# Substitutions in a nanobody designed against autophagy-related protein 8B

The target is autophagy-related protein 8B from land plants (Embryophyta): MAKSSFKLDHTLERRQAEANRIREKYSDRIPVIVEKAERSDIPDIDKKKYLVPADLTVGQFVYVVRKRIKLSPEKAIFIFVKNTLPPTAALMSAIYEENKDEDGFLYMTYSGENTFGLL

The starting nanobody, numbered sequentially along its chain, is: QVQLQESGGGLVQAGGSLRLSCVASGRTLSDYDDVWFRQAPGKERKFVAAIIDSITFYAESVKGRFTISRDNAKNTVHLQMNSLKPEDTAVYYCHSFNQDSEEPYWGKGTQVTVSS

All structures and binding effects described here are computed predictions, not measurements.

1. The nanobody variant Leu29Phe + Phe57Ile is expected to reduce affinity. Position 29 in CDR1 makes no lasting contact either way. In CDR2, Phe57 rests against target Leu56, Gln60 and Val64, while Ile reaches only the first two. Target Arg68 also changes its salt bridge partner from binder Asp53 to Asp100. This rearrangement may contribute, but the two substitutions cannot be judged separately.

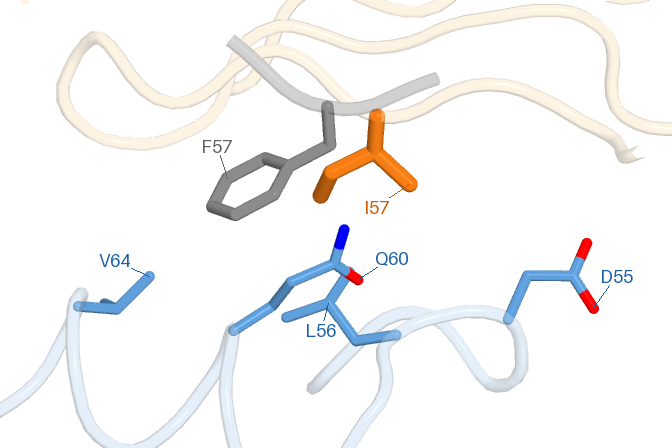
Phe57Ile near target Leu56, Gln60 and Val64, with the old side chain in gray, the new one in orange and target residues in blue. The close-ups each come from a single predicted structure, whose polar contacts are dashed; a bond that most other predictions lack is treated as absent in the text.

2. Ser54Asn + Phe57Tyr, both in CDR2, ranks lower than the parent sequence. Ser54 only grazes target Lys67, and Tyr adds a hydroxyl to a ring lying near target Leu56 and Val64. That polar group may suit the patch poorly, although the variant has no reliable binding geometry to confirm it.

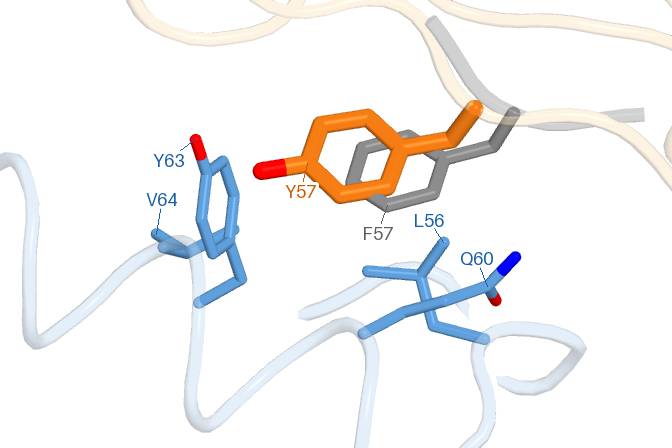
Phe57Tyr with target Leu56, Gln60, Tyr63 and Val64.

3. Phe57Thr + Glu102Leu is predicted to impair binding severely, and its placement on the target is uncertain. Glu102 in CDR3 forms salt bridges with target Arg21 and Lys49, which Leu cannot do, while Thr offers much less nonpolar surface than Phe57. Either loss could be responsible.

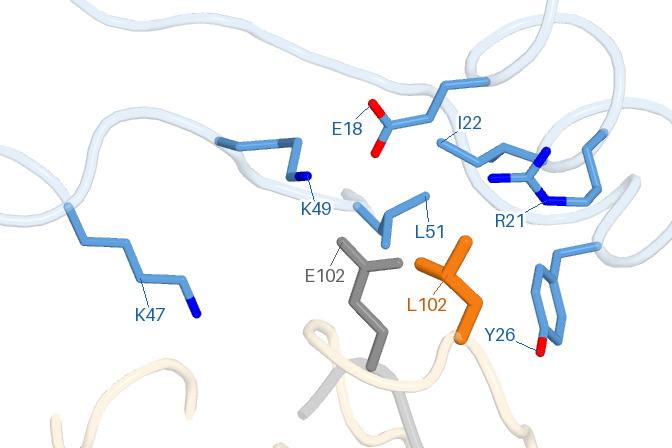
Glu102Leu among target Glu18, Arg21, Tyr26, Lys49 and Leu51.

4. With Ile52Gln, the nanobody is expected to be a much weaker binder. Ile52 in CDR2 sits against target Pro53 and Val64, and the variant yields no dependable complex. An amide is probably a poor replacement here because these nonpolar side chains offer it no hydrogen bonds.

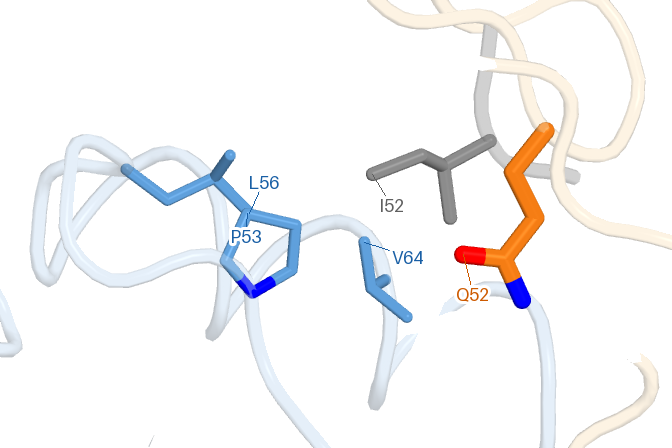
Ile52Gln beside target Pro53, Leu56 and Val64.

5. Gln99Trp underperforms badly in silico. Gln99 in CDR3 makes a backbone hydrogen bond with target Lys47 and also bonds to the main chain of Leu51, in a target strand. The variant cannot be placed with confidence, but a bulky indole seems unlikely to reproduce the reach and bonding geometry of the slender amide.

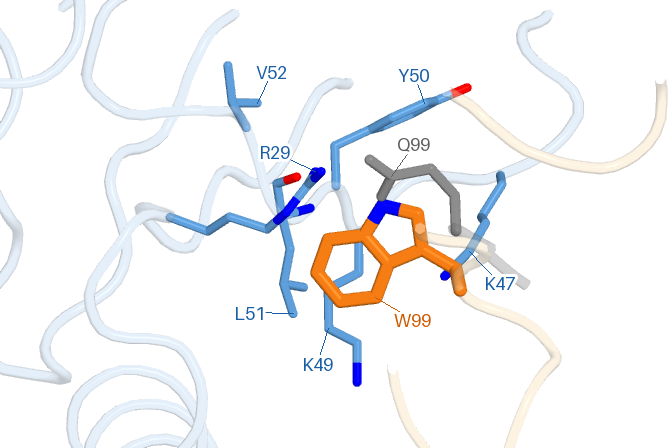
Gln99Trp, laid onto the parent's pose, near target Lys47, Tyr50 and Leu51.

6. The CDR3 pair Phe97Ile + Asp100Ile ranks far lower, with no well-defined binding mode. Phe97 nestles against target Tyr26, Arg29 and Leu51, whereas Asp100 only brushes target Lys47 and Arg68. Losing the ring is a plausible cause, though removing a negative charge near two basic residues could also matter.

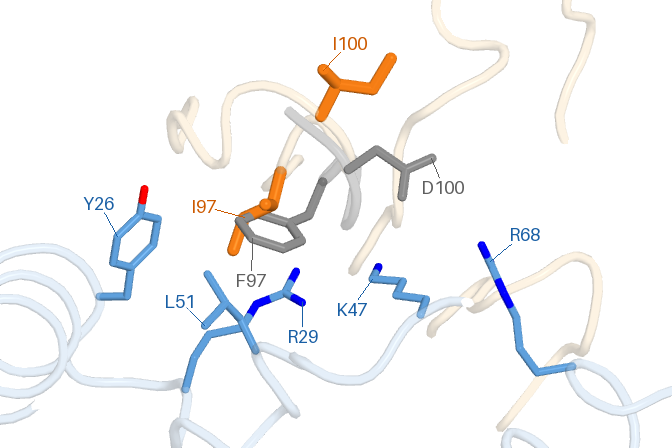
Phe97Ile + Asp100Ile with target Tyr26, Arg29, Lys47, Leu51 and Arg68.

7. Tyr32Phe + Ser54Gly is predicted to improve binding and becomes the parent sequence. The contacts do not explain the gain: position 32 in CDR1 has no persistent target partner, and position 54 still only skims target Lys67. Glycine might let CDR2 turn more easily, but its effect is not isolated.

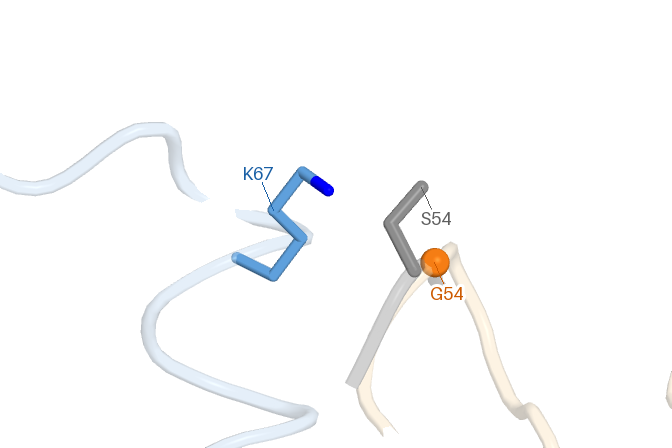
Ser54Gly next to target Lys67.

8. Asp33Val is expected to reduce affinity sharply. Asp33 in CDR1 forms a salt bridge with target Arg29, and with Val the complex is no longer reliably modelled. Since this is a single substitution, it suggests that the arginine needs a polar, probably acidic, partner.

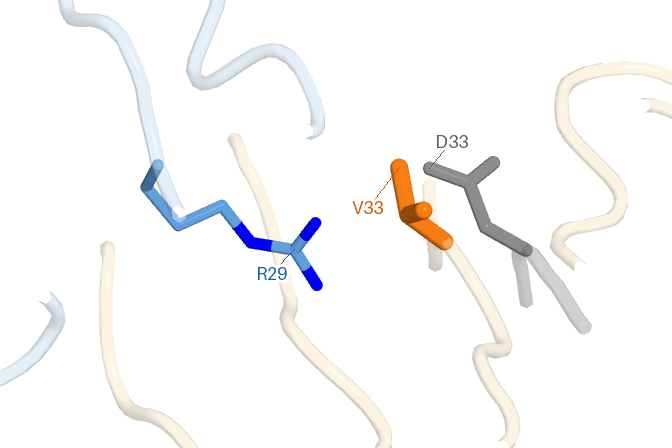
Asp33Val facing target Arg29.

9. Phe57Trp ranks far below the parent sequence. The larger ring keeps target Leu56 and Gln60 and trades Val64 for Pro53. Meanwhile, binder Ile52 loses touch with target Leu56, and binder Asp53 loses its salt bridge to target Arg68. The extra bulk appears to disturb neighboring CDR2 contacts.

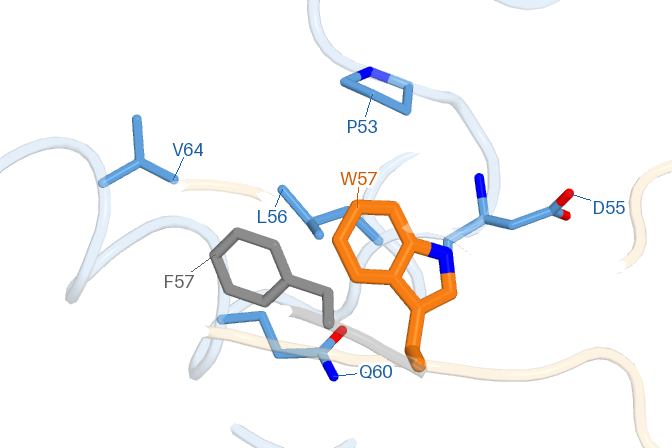
Phe57Trp with target Pro53, Leu56, Gln60 and Val64.

10. For Phe57Lys, the prediction is much weaker binding, and no trustworthy pose emerges. Lys puts a positive charge where Phe lay against target Leu56 and Val64. Shielding that charge from water on a largely nonpolar patch would probably be costly.

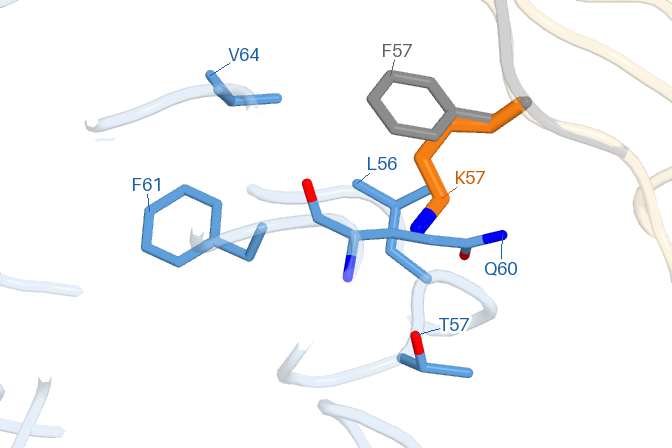
Phe57Lys, laid onto the parent's pose, near target Leu56, Gln60 and Val64.

11. Asp53Phe underperforms in silico. Asp53 in CDR2 has a salt bridge with target Arg68 and a backbone hydrogen bond with target Lys67. Phe gives up both and leans against target Val64 instead. The new nonpolar contact apparently does not repay the lost polar ones at this basic end of the helix.

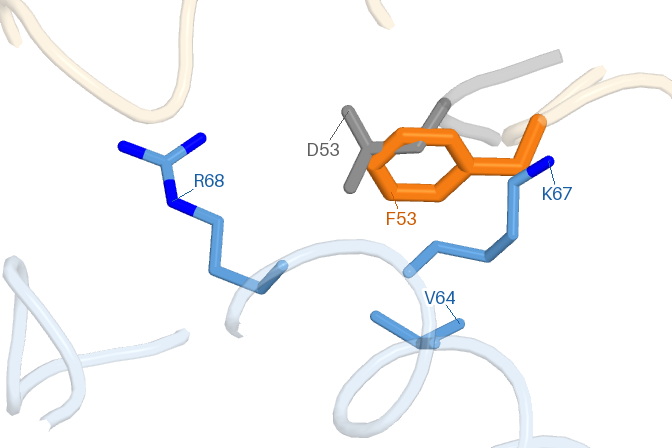
Asp53Phe beside target Val64, Lys67 and Arg68.

12. Phe97Trp is predicted to impair binding greatly. The side chain stays aromatic, yet the fit against target Tyr26, Arg29 and Leu51 gives way to an uncertain arrangement. Together with variant 6, this suggests that the site is sensitive to size and shape, and that hydrophobicity alone is insufficient.

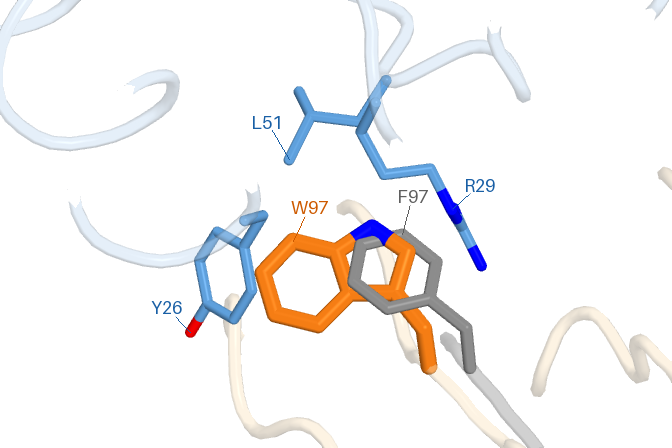
Phe97Trp among target Tyr26, Arg29 and Leu51.

13. Phe57Asp is expected to give a far weaker binder. Asp still touches target Leu56 and Gln60, even forming a hydrogen bond with the latter, and binder Ile55 gains contact with that glutamine too. However, position 57 no longer reaches target Val64, and the salt bridge from binder Asp53 to target Arg68 disappears. As with Lys, a charge beside target Leu56 is probably unfavorable, despite the added hydrogen bond.

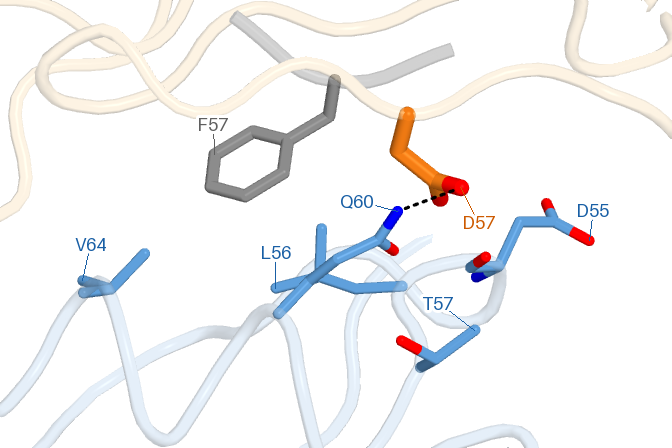
Phe57Asp with target Leu56, Thr57, Gln60 and Val64.

14. Tyr58Phe ranks about level with the parent sequence, which is retained. Either ring at this CDR2 position makes only glancing contact with target Gln60, so the hydroxyl seems to contribute little.

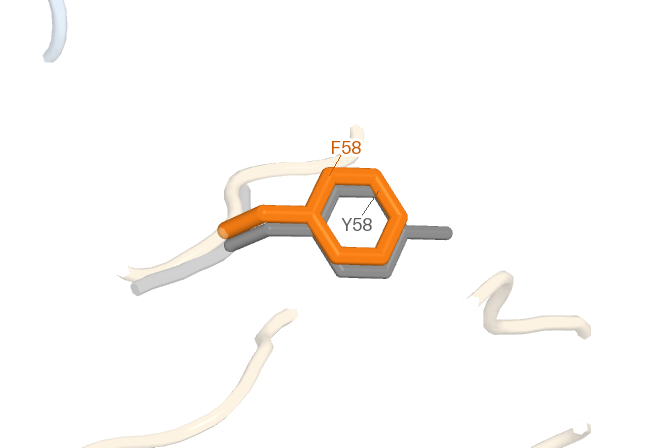
Tyr58Phe, with no target residue close enough to be drawn.

15. Asp33Asn + Asp53Tyr underperforms by a wide margin in silico and has no convincing docked arrangement. It removes the charges that pair with target Arg29 and Arg68. Asn preserves the size of Asp but cannot form a salt bridge. The result agrees with variants 8 and 11, without showing how much each substitution costs.

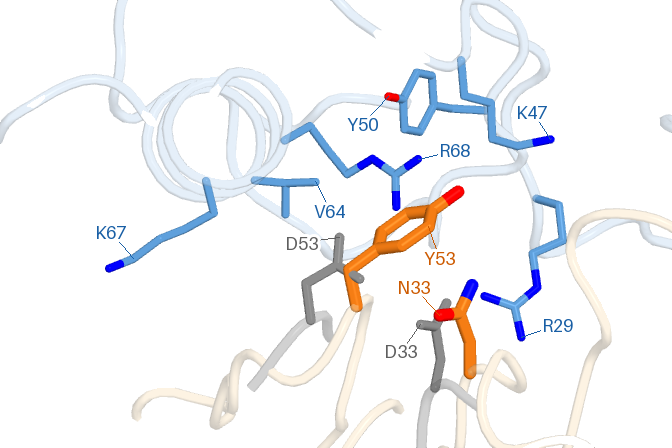
Asp33Asn + Asp53Tyr near target Arg29, Val64, Lys67 and Arg68.

16. A large drop in affinity is expected for Asp53Ile + Gln99Tyr, whose position on the target is unresolved. Ile cannot pair with target Arg68, and Tyr replaces the amide that bonds to the backbone of target Leu51. Both positions have already fared poorly with large hydrophobic residues, so both may contribute.

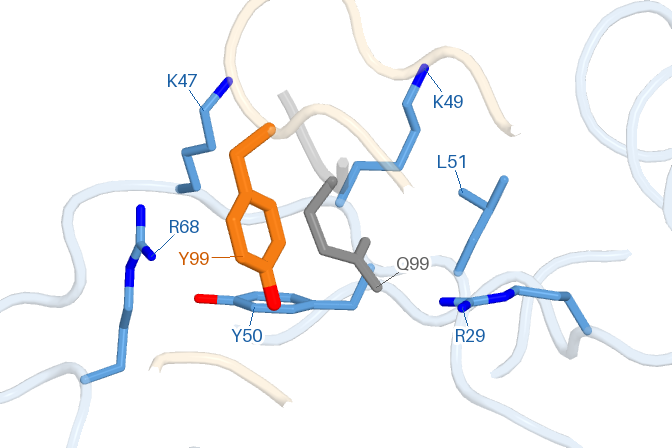
Gln99Tyr near target Lys47, Lys49, Tyr50 and Leu51.

17. Asp33Glu + Phe57Leu outperforms the parent sequence in silico and replaces it. The longer Glu keeps the salt bridge with target Arg29, and Leu remains against target Leu56 and Gln60, though not Val64. In the framework, binder Arg45 gains a salt bridge with target Asp28 and binder Phe47 meets target Leu56, while Tyr58 in CDR2 gains a backbone hydrogen bond with target Gln60. In exchange, binder Ile52 loses target Pro53 and Leu56, and binder Gln99 loses its bond with target Lys47. Preserving charge and hydrophobicity while changing shape may let the nanobody settle more favorably, but neither substitution can take sole credit. Since Leu, like Ile in variant 1, misses target Val64, that contact appears dispensable.

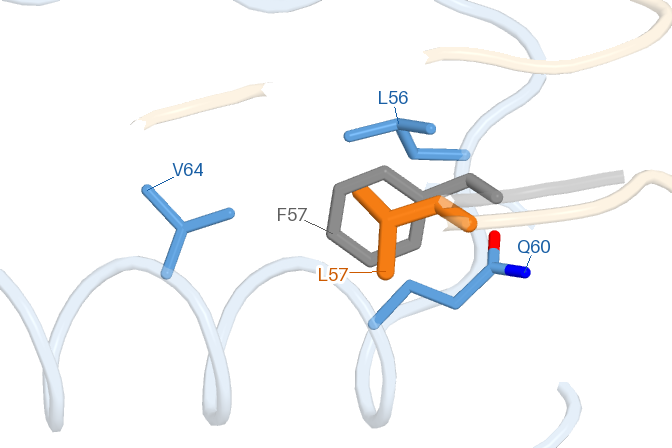
Phe57Leu with target Leu56, Gln60 and Val64.

18. Tyr58Phe + Glu102Ile is predicted to bind far more weakly, and its pose is unreliable. Phe could in principle keep the backbone bond from position 58 to target Gln60, and it was neutral in an earlier parent. Suspicion therefore falls on Glu102Ile. As in variant 3, losing the salt bridges to target Arg21 and Lys49 may outweigh any relief from repulsion by nearby target Glu18.

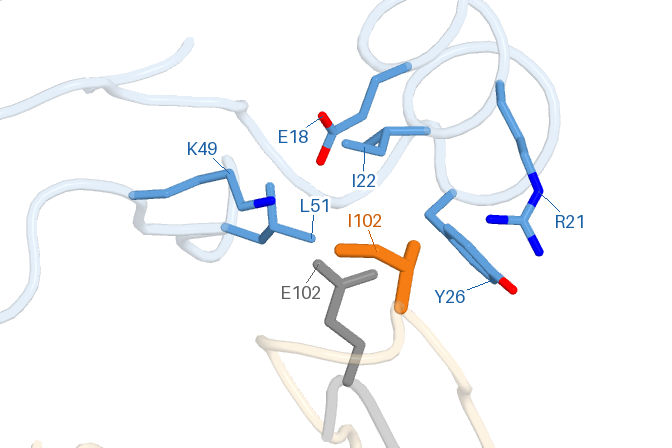
Glu102Ile among target Glu18, Arg21, Tyr26, Lys49 and Leu51.

19. Pro104Ala is expected to enhance affinity and is carried forward. Both residues at this CDR3 position lie against target Tyr26, and the only contact change is that binder Glu102 no longer rests against target Leu51. This does not account for the gain, though removing the proline ring may relax the loop.

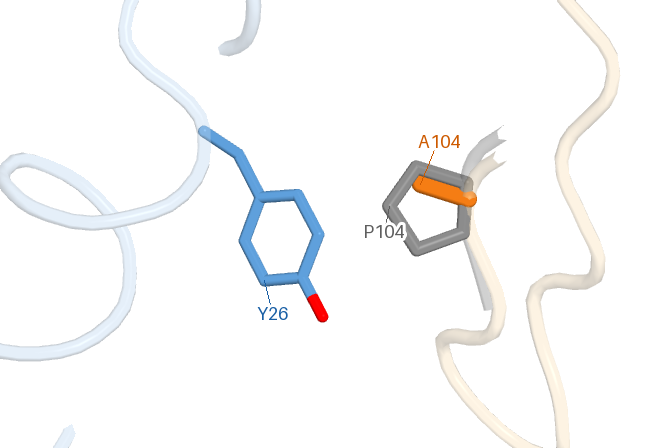
Pro104Ala beside target Tyr26.

The best design overall carries Tyr32Phe + Asp33Glu + Ser54Gly + Phe57Leu + Pro104Ala. It ranks far higher than the starting nanobody and has a confidently predicted interface.

Its sequence is: QVQLQESGGGLVQAGGSLRLSCVASGRTLSDFEDVWFRQAPGKERKFVAAIIDGITLYAESVKGRFTISRDNAKNTVHLQMNSLKPEDTAVYYCHSFNQDSEEAYWGKGTQVTVSS

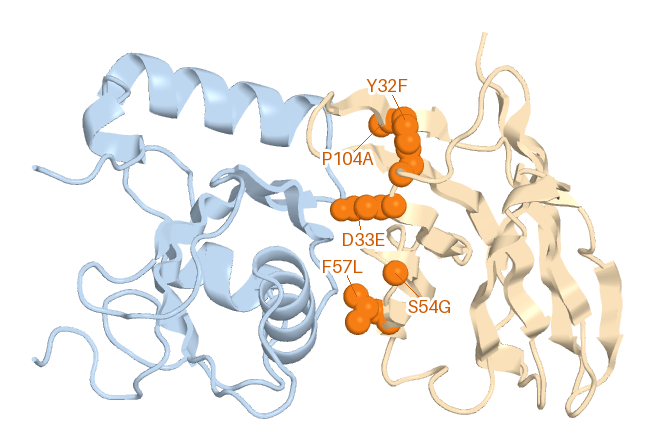
The final complex, with the target in pale blue, the nanobody in pale orange and side chains that differ from the start as orange spheres.

For this target, the predictions favor acidic binder residues opposite its basic ones: Glu33 for target Arg29, Asp53 for target Arg68, and Glu102 for target Arg21 and Lys49. Every variant that removes one of these charges ranks lower, although position 102 is only changed in combination. They also favor Gln99, whose amide bonds to the backbone of target Leu51.

The nonpolar contacts appear to need closely fitted side chains. The predictions favor Phe97 against target Tyr26, Arg29 and Leu51, Ile52 against target Val64, and a small Ala104 against target Tyr26. Beside target Leu56 and Gln60, position 57 does best with a medium-sized hydrophobic residue, either Phe or, together with Glu33, Leu. Binder Ile55 and the framework aromatics Phe37, Phe47 and Trp106 add further contacts, but remain untested.

The predictions disfavor Trp at binder positions 57, 97 and 99, either charge at 57, a polar amide at 52, and hydrophobic replacements for the acidic residues that form salt bridges.